Researcher: The target is a DUF124 domain-containing protein from Penicillium, and the sequence used here may be one domain of it. The binder is a 74-residue minibinder.
Target sequence: MPQGTGTLTSDKGRVLGQFEVEGAQYIFVGNLTGFGQSFSIPNADVTYDAADQLHKESEGFEELPMEKDQIELRLKNGVAITGGFDMPFSDSEVKKGTIVGGGGKWLKL
Starting binder: DLELLFKEKVGGITAYAVKDEDDDVIWVIAQAKVGNRLFHAILEVPKDASEEEVKEILKEAMEKLKEKIEKALQ
What does the site look like?

Modeller: It is mostly β-strand, with loops around it. Greasy target residues (Leu16, Ile27, Val29, Leu107) sit among polar ones (Thr7, Thr9, Gln18, Ser40) and positive ones (Arg14, Lys56, Lys105). The starting binder lays its own strands there: Leu2 and Leu38 supply greasy contact, while Asp1, Asp20, Asp22 and Asp23 pair with the positive residues. All of this, structures and binding effects alike, is computed; nothing here has been measured.

Researcher: Take Leu38→Tyr, on the binder's strand 4. How does it do?

Modeller: It is a poorer predicted binder, so the start remains the baseline. Leu38 packs against the target's Thr7, Thr9, Ser40 and Pro42, and its backbone hydrogen-bonds to Ser40. Tyr38 keeps only Thr7 and Pro42. Probably the larger, more polar side chain fits this spot less well.

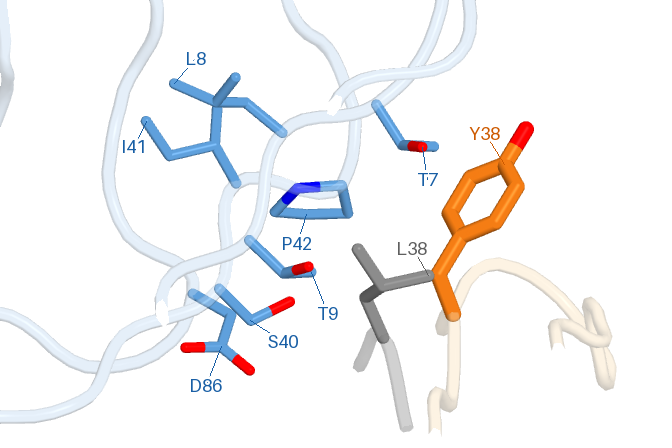
Leu38→Tyr, with the old side chain in gray, the new one in orange and target residues including Thr7, Thr9, Ser40 and Pro42 in blue. Only one of the repeated predictions is pictured each time, with dashes for its possible hydrogen bonds; some don't hold up in repeat predictions, and the text doesn't count them.

Researcher: And Leu2→Gln, on strand 1?

Modeller: Predicted affinity is about the same, and the baseline stands. Leu2 packs on the target's Val29, Lys105 and Leu107. Gln2 keeps Leu107 and hydrogen-bonds to the backbone of Trp106, while the whole binder shifts. Asp22 now pairs with Lys56 and Asp23 with Lys105, but Asp1 loses Lys56. The new polar contacts may offset the lost greasy ones.

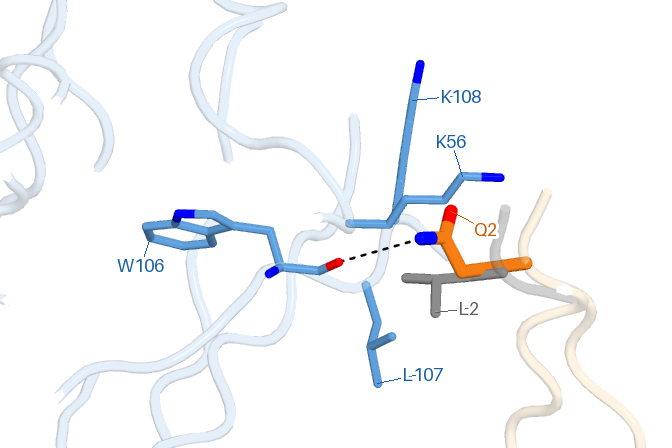
Leu2→Gln, with the old binder laid onto the new pose, near target residues Lys56, Trp106, Leu107 and Lys108.

Researcher: What about Arg37→His, at the start of strand 4?

Modeller: Predicted binding hardly moves, and the baseline is kept. Arg37 only grazes the target's Asp86 in this design, and His37 does the same. With so little contact at stake, a neutral result is unsurprising.

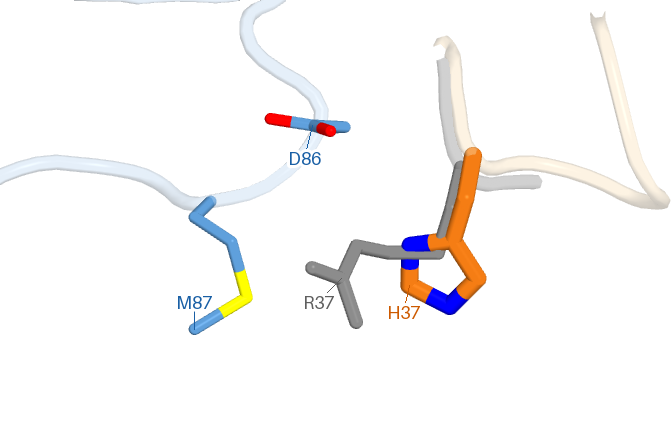
Arg37→His, beside target residues Asp86 and Met87.

Researcher: Now a double mutant, Asp20→Met/Gln31→Asp, on strands 2 and 3.

Modeller: Predicted binding is weaker, so neither change is carried forward. In the baseline, Asp20 forms a salt bridge with the target's Lys105, and Gln31 hydrogen-bonds to Thr7. The model gives no reliable placement for the mutant, so its new contacts can't be read. Met20 has no charge to offer Lys105, which may contribute, but the two changes can't be separated.

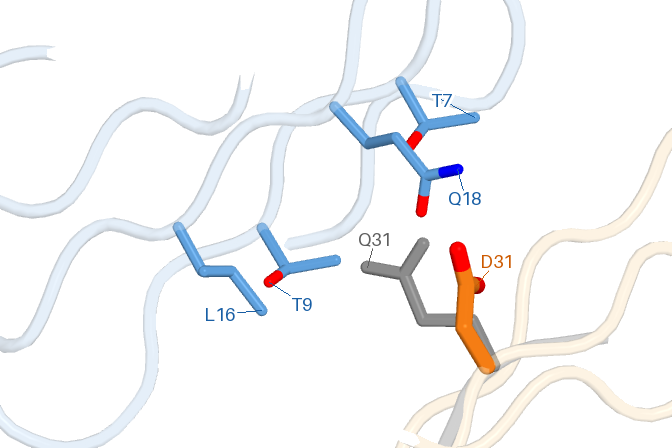
Gln31→Asp, with the mutant laid onto the earlier design's pose, near target residues Thr7, Thr9, Leu16 and Gln18.

Researcher: Another pair: Leu2→Trp/Asp22→Lys.

Modeller: This is a far poorer predicted binder, and the baseline stays. Leu2 has its greasy contacts with Val29 and Leu107, and Asp22 a salt bridge with Lys105. Again the mutant's position is too uncertain to interpret. Lys22 would bring a positive charge towards a positive target residue, a likely handicap, though Trp2 could share the blame.

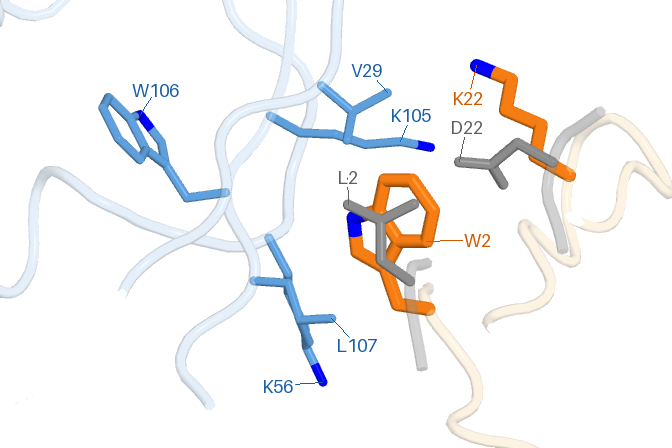
Leu2→Trp/Asp22→Lys, near target residues Val29, Lys56, Lys105, Trp106 and Leu107.

Researcher: Suppose position 22 stays acidic: Asp22→Glu/Arg37→Gln.

Modeller: Predicted affinity is essentially unchanged, and the baseline remains. Glu22 keeps the salt bridge with Lys105 and adds a hydrogen bond to the target's Ser58. Gln37 makes no lasting contact, but Arg37 had little to lose. Keeping the negative charge at 22 probably explains why that change is tolerated.

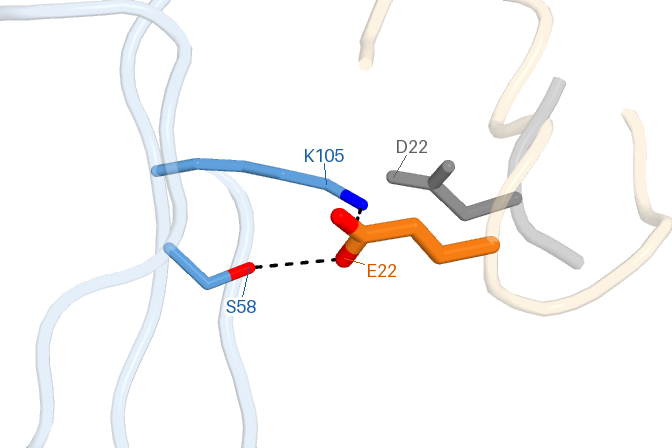
Asp22→Glu, near target residues Ser58 and Lys105.

Researcher: Next, Asp20→Leu/Leu38→Asp.

Modeller: The pair makes a poorer predicted binder and is dropped. Leu20 gives up the salt bridge with Lys105 and packs on the target's Val29 instead. Asp38 keeps Thr7 but loses Thr9, Ser40 and Pro42, along with the backbone hydrogen bond to Ser40. Lys33 also loses its packing on Pro42 and its hydrogen bond to Asn43. A charged side chain is probably a poor stand-in for Leu38's greasy one, but the share due to each change is unknown.

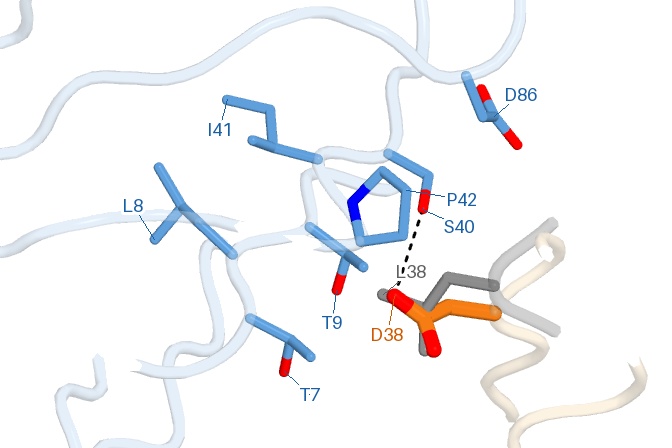
Leu38→Asp, near target residues including Thr7, Thr9, Ser40 and Pro42.

Researcher: Gln31→His, alone on strand 3?

Modeller: There is no real change in predicted binding, so Gln31 stays in the baseline. His31 swaps the hydrogen bond to Thr7 for one to the target's Gln18, which it also packs against. One polar contact seems to replace another.

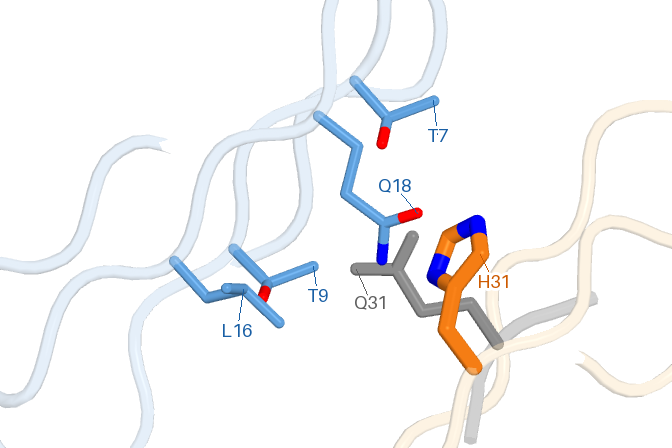
Gln31→His, near target residues Thr7, Thr9, Leu16 and Gln18.

Researcher: Then Asn36→Gln, in the loop before strand 4.

Modeller: Predicted affinity holds level, and the baseline is unchanged. Asn36 only brushes Pro42, Asn43 and Asp86. Gln36 hydrogen-bonds to the target's Asn43, and the binder's Ile42 now packs on Leu16. The longer amide may reach further, yet these extra contacts bring no predicted gain.

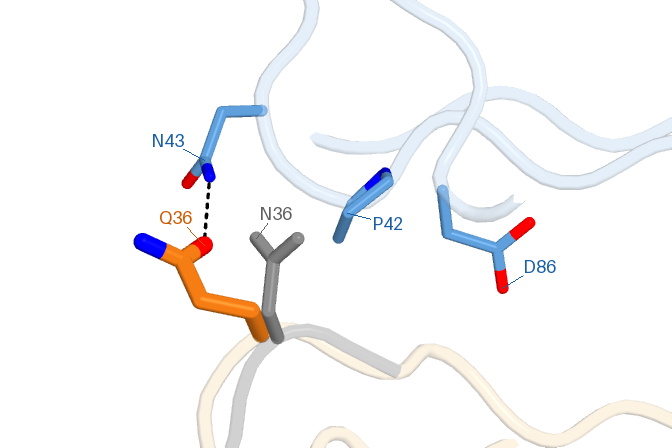
Asn36→Gln, near target residues Pro42, Asn43 and Asp86.

Researcher: How about Tyr16→Arg/Asn36→Tyr?

Modeller: The double mutant is a poorer predicted binder, and the baseline stands. Tyr16 packs on the target's Gln18 and Ile27 and hydrogen-bonds to Gln18. The mutant has no dependable modelled position. Arg16 would put a charge where an aromatic ring meets greasy Ile27, which may hurt, but Tyr36 can't be ruled out as the cause.

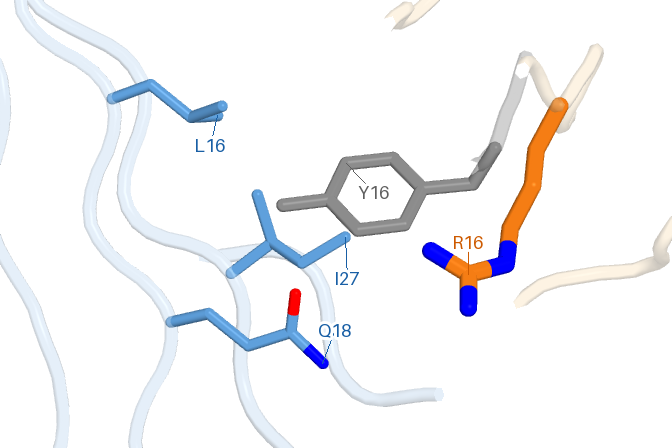
Tyr16→Arg, near target residues Leu16, Gln18 and Ile27.

Researcher: Lys33→Trp/Arg37→Ile, then, on strands 3 and 4.

Modeller: Predicted binding weakens, and both changes are left behind. Lys33 packs on the target's Pro42 and hydrogen-bonds to its backbone and to Asn43. Where the mutant sits is unclear, but Trp33 lacks the charged amine of Lys33, a plausible loss. The pair leaves the effect of Ile37 unresolved.

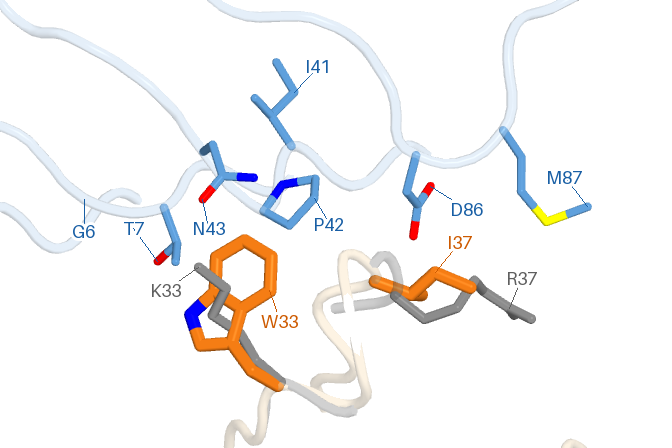
Lys33→Trp/Arg37→Ile, with the mutant laid onto the earlier design's pose, near target residues including Pro42, Asn43 and Asp86.

Researcher: Trp27→Leu, on strand 3?

Modeller: This is a far better predicted binder, and it becomes the baseline. Leu27 still packs on the target's Arg14, as Trp27 did. Elsewhere, Arg37 now packs on Asp86 and Ile42 on Leu16, while Asp1 loses its salt bridge with Lys56 and Tyr16 its contacts with Gln18. That mixed balance doesn't explain so large a gain.

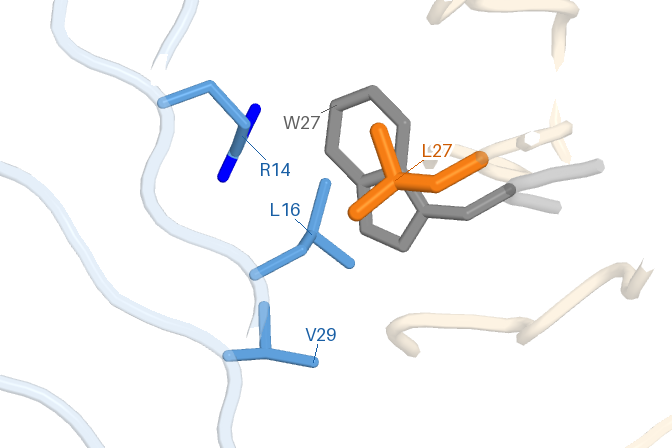
Trp27→Leu, near target residues Arg14, Leu16 and Val29.

Researcher: With Leu27 in place, what does His40→Phe do on strand 4?

Modeller: Predicted affinity stays about where it was, so His40 is retained. His40 packs on the target's Thr9 and hydrogen-bonds to Ser38 and Ser40. Phe40 packs more widely, on Thr9, Ser10, Asp11, Phe39 and Ser40, but can't form side-chain hydrogen bonds. The two effects may cancel.

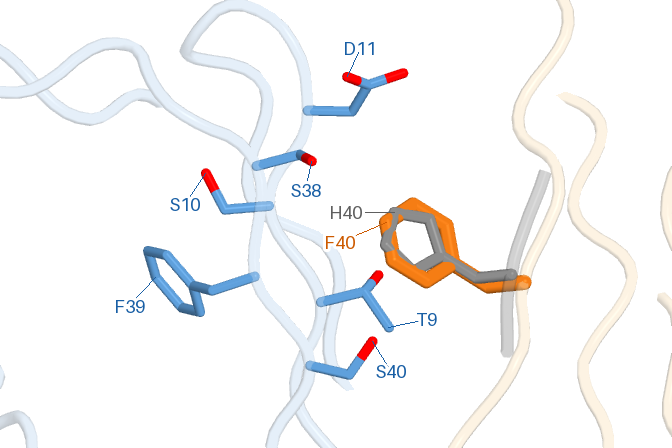
His40→Phe, near target residues Thr9, Ser10, Asp11, Ser38, Phe39 and Ser40.

Researcher: Back to position 2, with Leu2→Ala.

Modeller: It is a poorer predicted binder, and the baseline keeps Leu2. That residue packs on Val29, Lys105, Trp106 and Leu107; Ala2 loses all four and has only a backbone-to-backbone hydrogen bond with the target's Lys108. Asp22 and Asp23 also lose their salt bridges with Lys105 and Arg14. Ala is probably too small to fill the space.

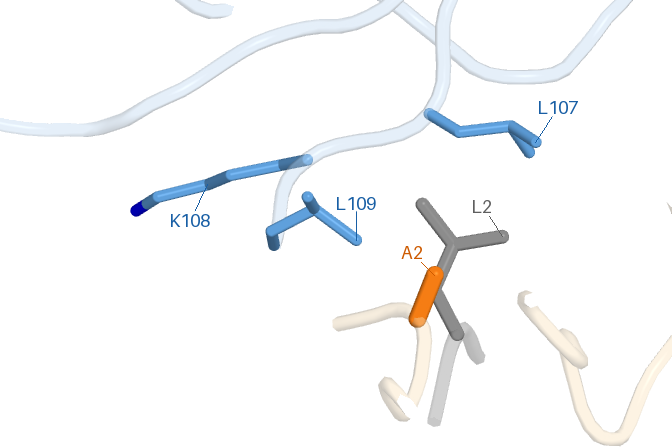
Leu2→Ala, with the old binder laid onto the new pose, near target residues Leu107, Lys108 and Leu109.

Researcher: And Arg37→Gln by itself, in this baseline?

Modeller: Predicted binding is far weaker, and Arg37 stays. Since Trp27→Leu, Arg37 packs on the target's Asp86 and Met87 and forms a salt bridge with Asp86. Gln37 holds none of this, and the backbone of Leu38 loses its hydrogen bonds to Ser40 and Asp86. Gln has no charge to pair with Asp86. The same change cost little earlier, alongside Asp22→Glu, when Arg37 was hardly in contact.

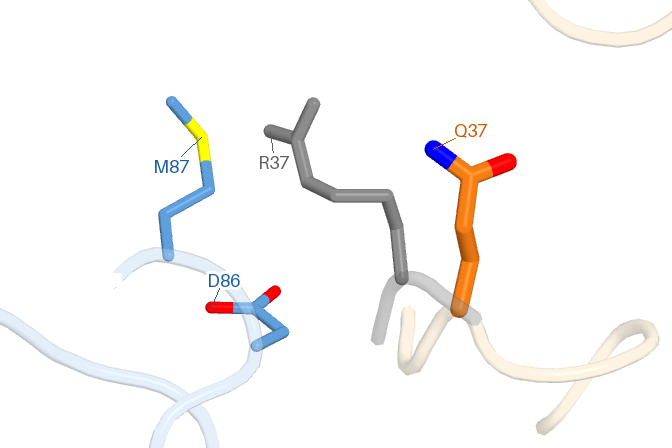
Arg37→Gln, near target residues Asp86 and Met87.

Researcher: Does Leu38→Tyr behave differently in this baseline?

Modeller: It is a far poorer predicted binder here, and Leu38 is kept. Tyr38 again holds Thr7 and Pro42 but loses its packing on Thr9 and Ser40. Its backbone keeps the hydrogen bond to Ser40 but not the one to Asp86, and Lys33 loses Pro42. As before, the bulkier, more polar side chain seems a poor match.

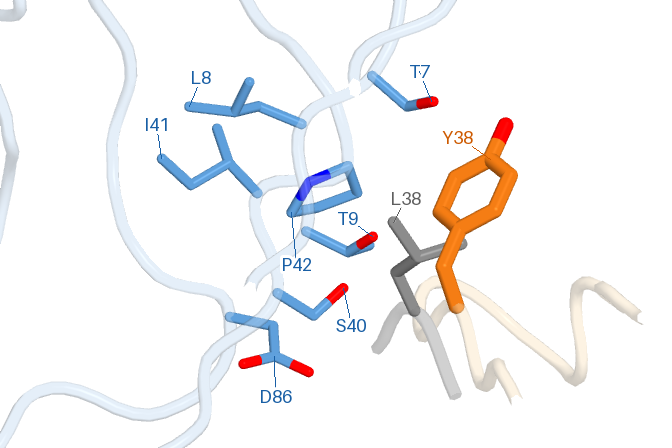
Leu38→Tyr in the Leu27 baseline, near target residues including Thr7, Thr9, Ser40, Pro42 and Asp86.

Researcher: Gln31→Glu, on strand 3?

Modeller: Predicted binding is stronger, and Glu31 joins Leu27 in the baseline. Glu31 keeps the hydrogen bond to Thr7. Around it, the binder's Lys7 gains a hydrogen bond to the target's Gln18, and Tyr16 packs on Gln18. Those additions may help, but the contacts don't show clearly why the acid is preferred.

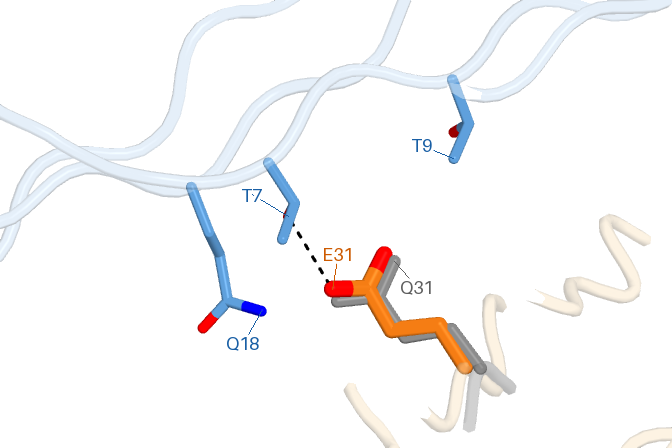
Gln31→Glu, near target residues Thr7, Thr9 and Gln18.

Researcher: On top of that, Ile29→His/Ile42→Met, on strands 3 and 4.

Modeller: The double mutant is a better predicted binder, and both changes enter the baseline. Ile29 packs on the target's Leu16; His29 keeps that and adds Thr9. Ile42 packs on Asp11 and Leu16; Met42 keeps Asp11 and trades Leu16 for Arg14. The Gln18 contacts of Lys7 and Tyr16 disappear, so they aren't essential to the gain. His29 may suit the mixed polar and greasy surroundings, but nothing separates its effect from that of Met42.

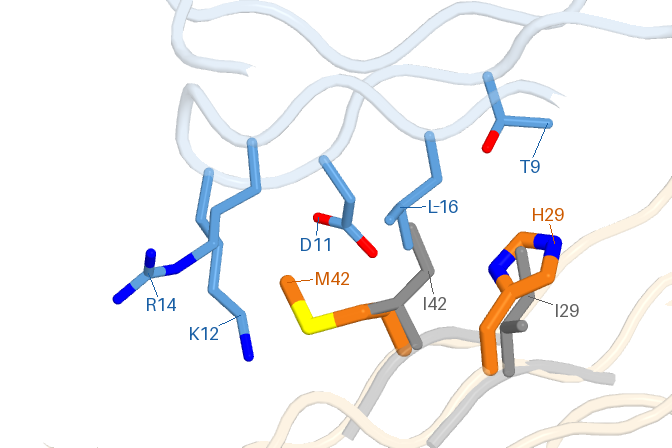
Ile29→His/Ile42→Met, near target residues Thr9, Asp11, Lys12, Arg14 and Leu16.

Researcher: Leu38→Phe: aromatic, but without tyrosine's hydroxyl?

Modeller: Predicted affinity decreases, and Leu38 remains. Phe38 still packs on Thr7, Thr9, Ser40 and Pro42, and adds Ile41. However, its backbone hydrogen bonds to Ser40 and Asp86 are gone, and Arg37 loses Asp86 and Met87. The ring's bulk may disturb its neighbours even though its own packing survives.

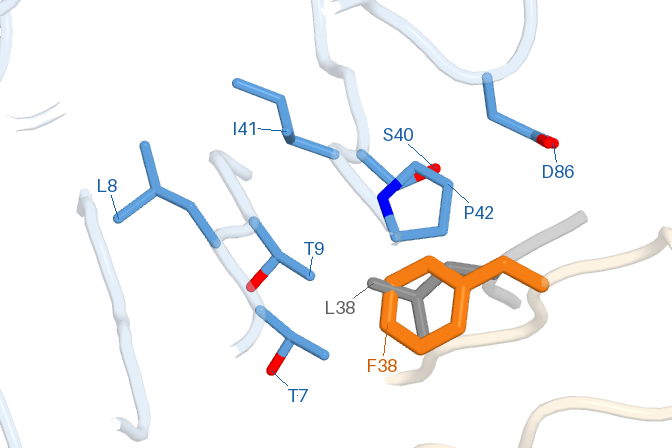
Leu38→Phe, near target residues including Thr7, Thr9, Ser40, Ile41, Pro42 and Asp86.

Researcher: Which design stands as the overall best?

Modeller: The one carrying Trp27→Leu, Gln31→Glu, Ile29→His and Ile42→Met. It is a far better predicted binder than the start.
Best design: DLELLFKEKVGGITAYAVKDEDDDVILVHAEAKVGNRLFHAMLEVPKDASEEEVKEILKEAMEKLKEKIEKALQ

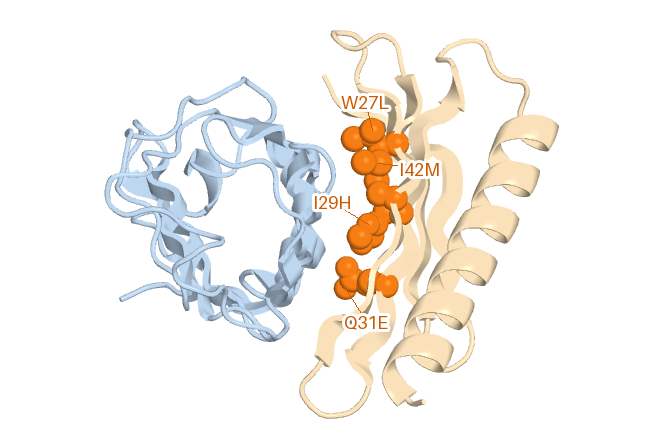
The whole complex, with the target in pale blue, the binder in pale orange and the side chains that differ from the start as orange spheres.

Researcher: So what does this target want from a binder?

Modeller: The predictions favor a greasy, mid-sized side chain at position 38, against Thr7, Thr9, Ser40 and Pro42. Leu beats Tyr and Phe there, and Asp also does poorly, though only tested alongside Asp20→Leu. Position 2 favors Leu over the smaller Ala, with Gln tolerated; Trp fails only in company with Asp22→Lys.

Around the greasy contacts, charge should oppose charge. Acids at 1, 20, 22 and 23 face Lys56, Lys105 and Arg14. Glu works as well as Asp at 22, while a Lys there is best avoided, though that evidence comes from a pair. Arg37 matters once it reaches Asp86, and Lys33 looks worth keeping for Pro42 and Asn43, again on paired evidence.

On strand 3, Leu is strongly preferred to Trp at 27, and Glu to Gln at 31, for reasons the contacts leave open. His29 with Met42 is favored as a pair. Position 40 accepts His or Phe, and 36 accepts Asn or Gln. Tyr16 is a sensible choice beside Ile27, but the case against Arg there is confounded by Asn36→Tyr.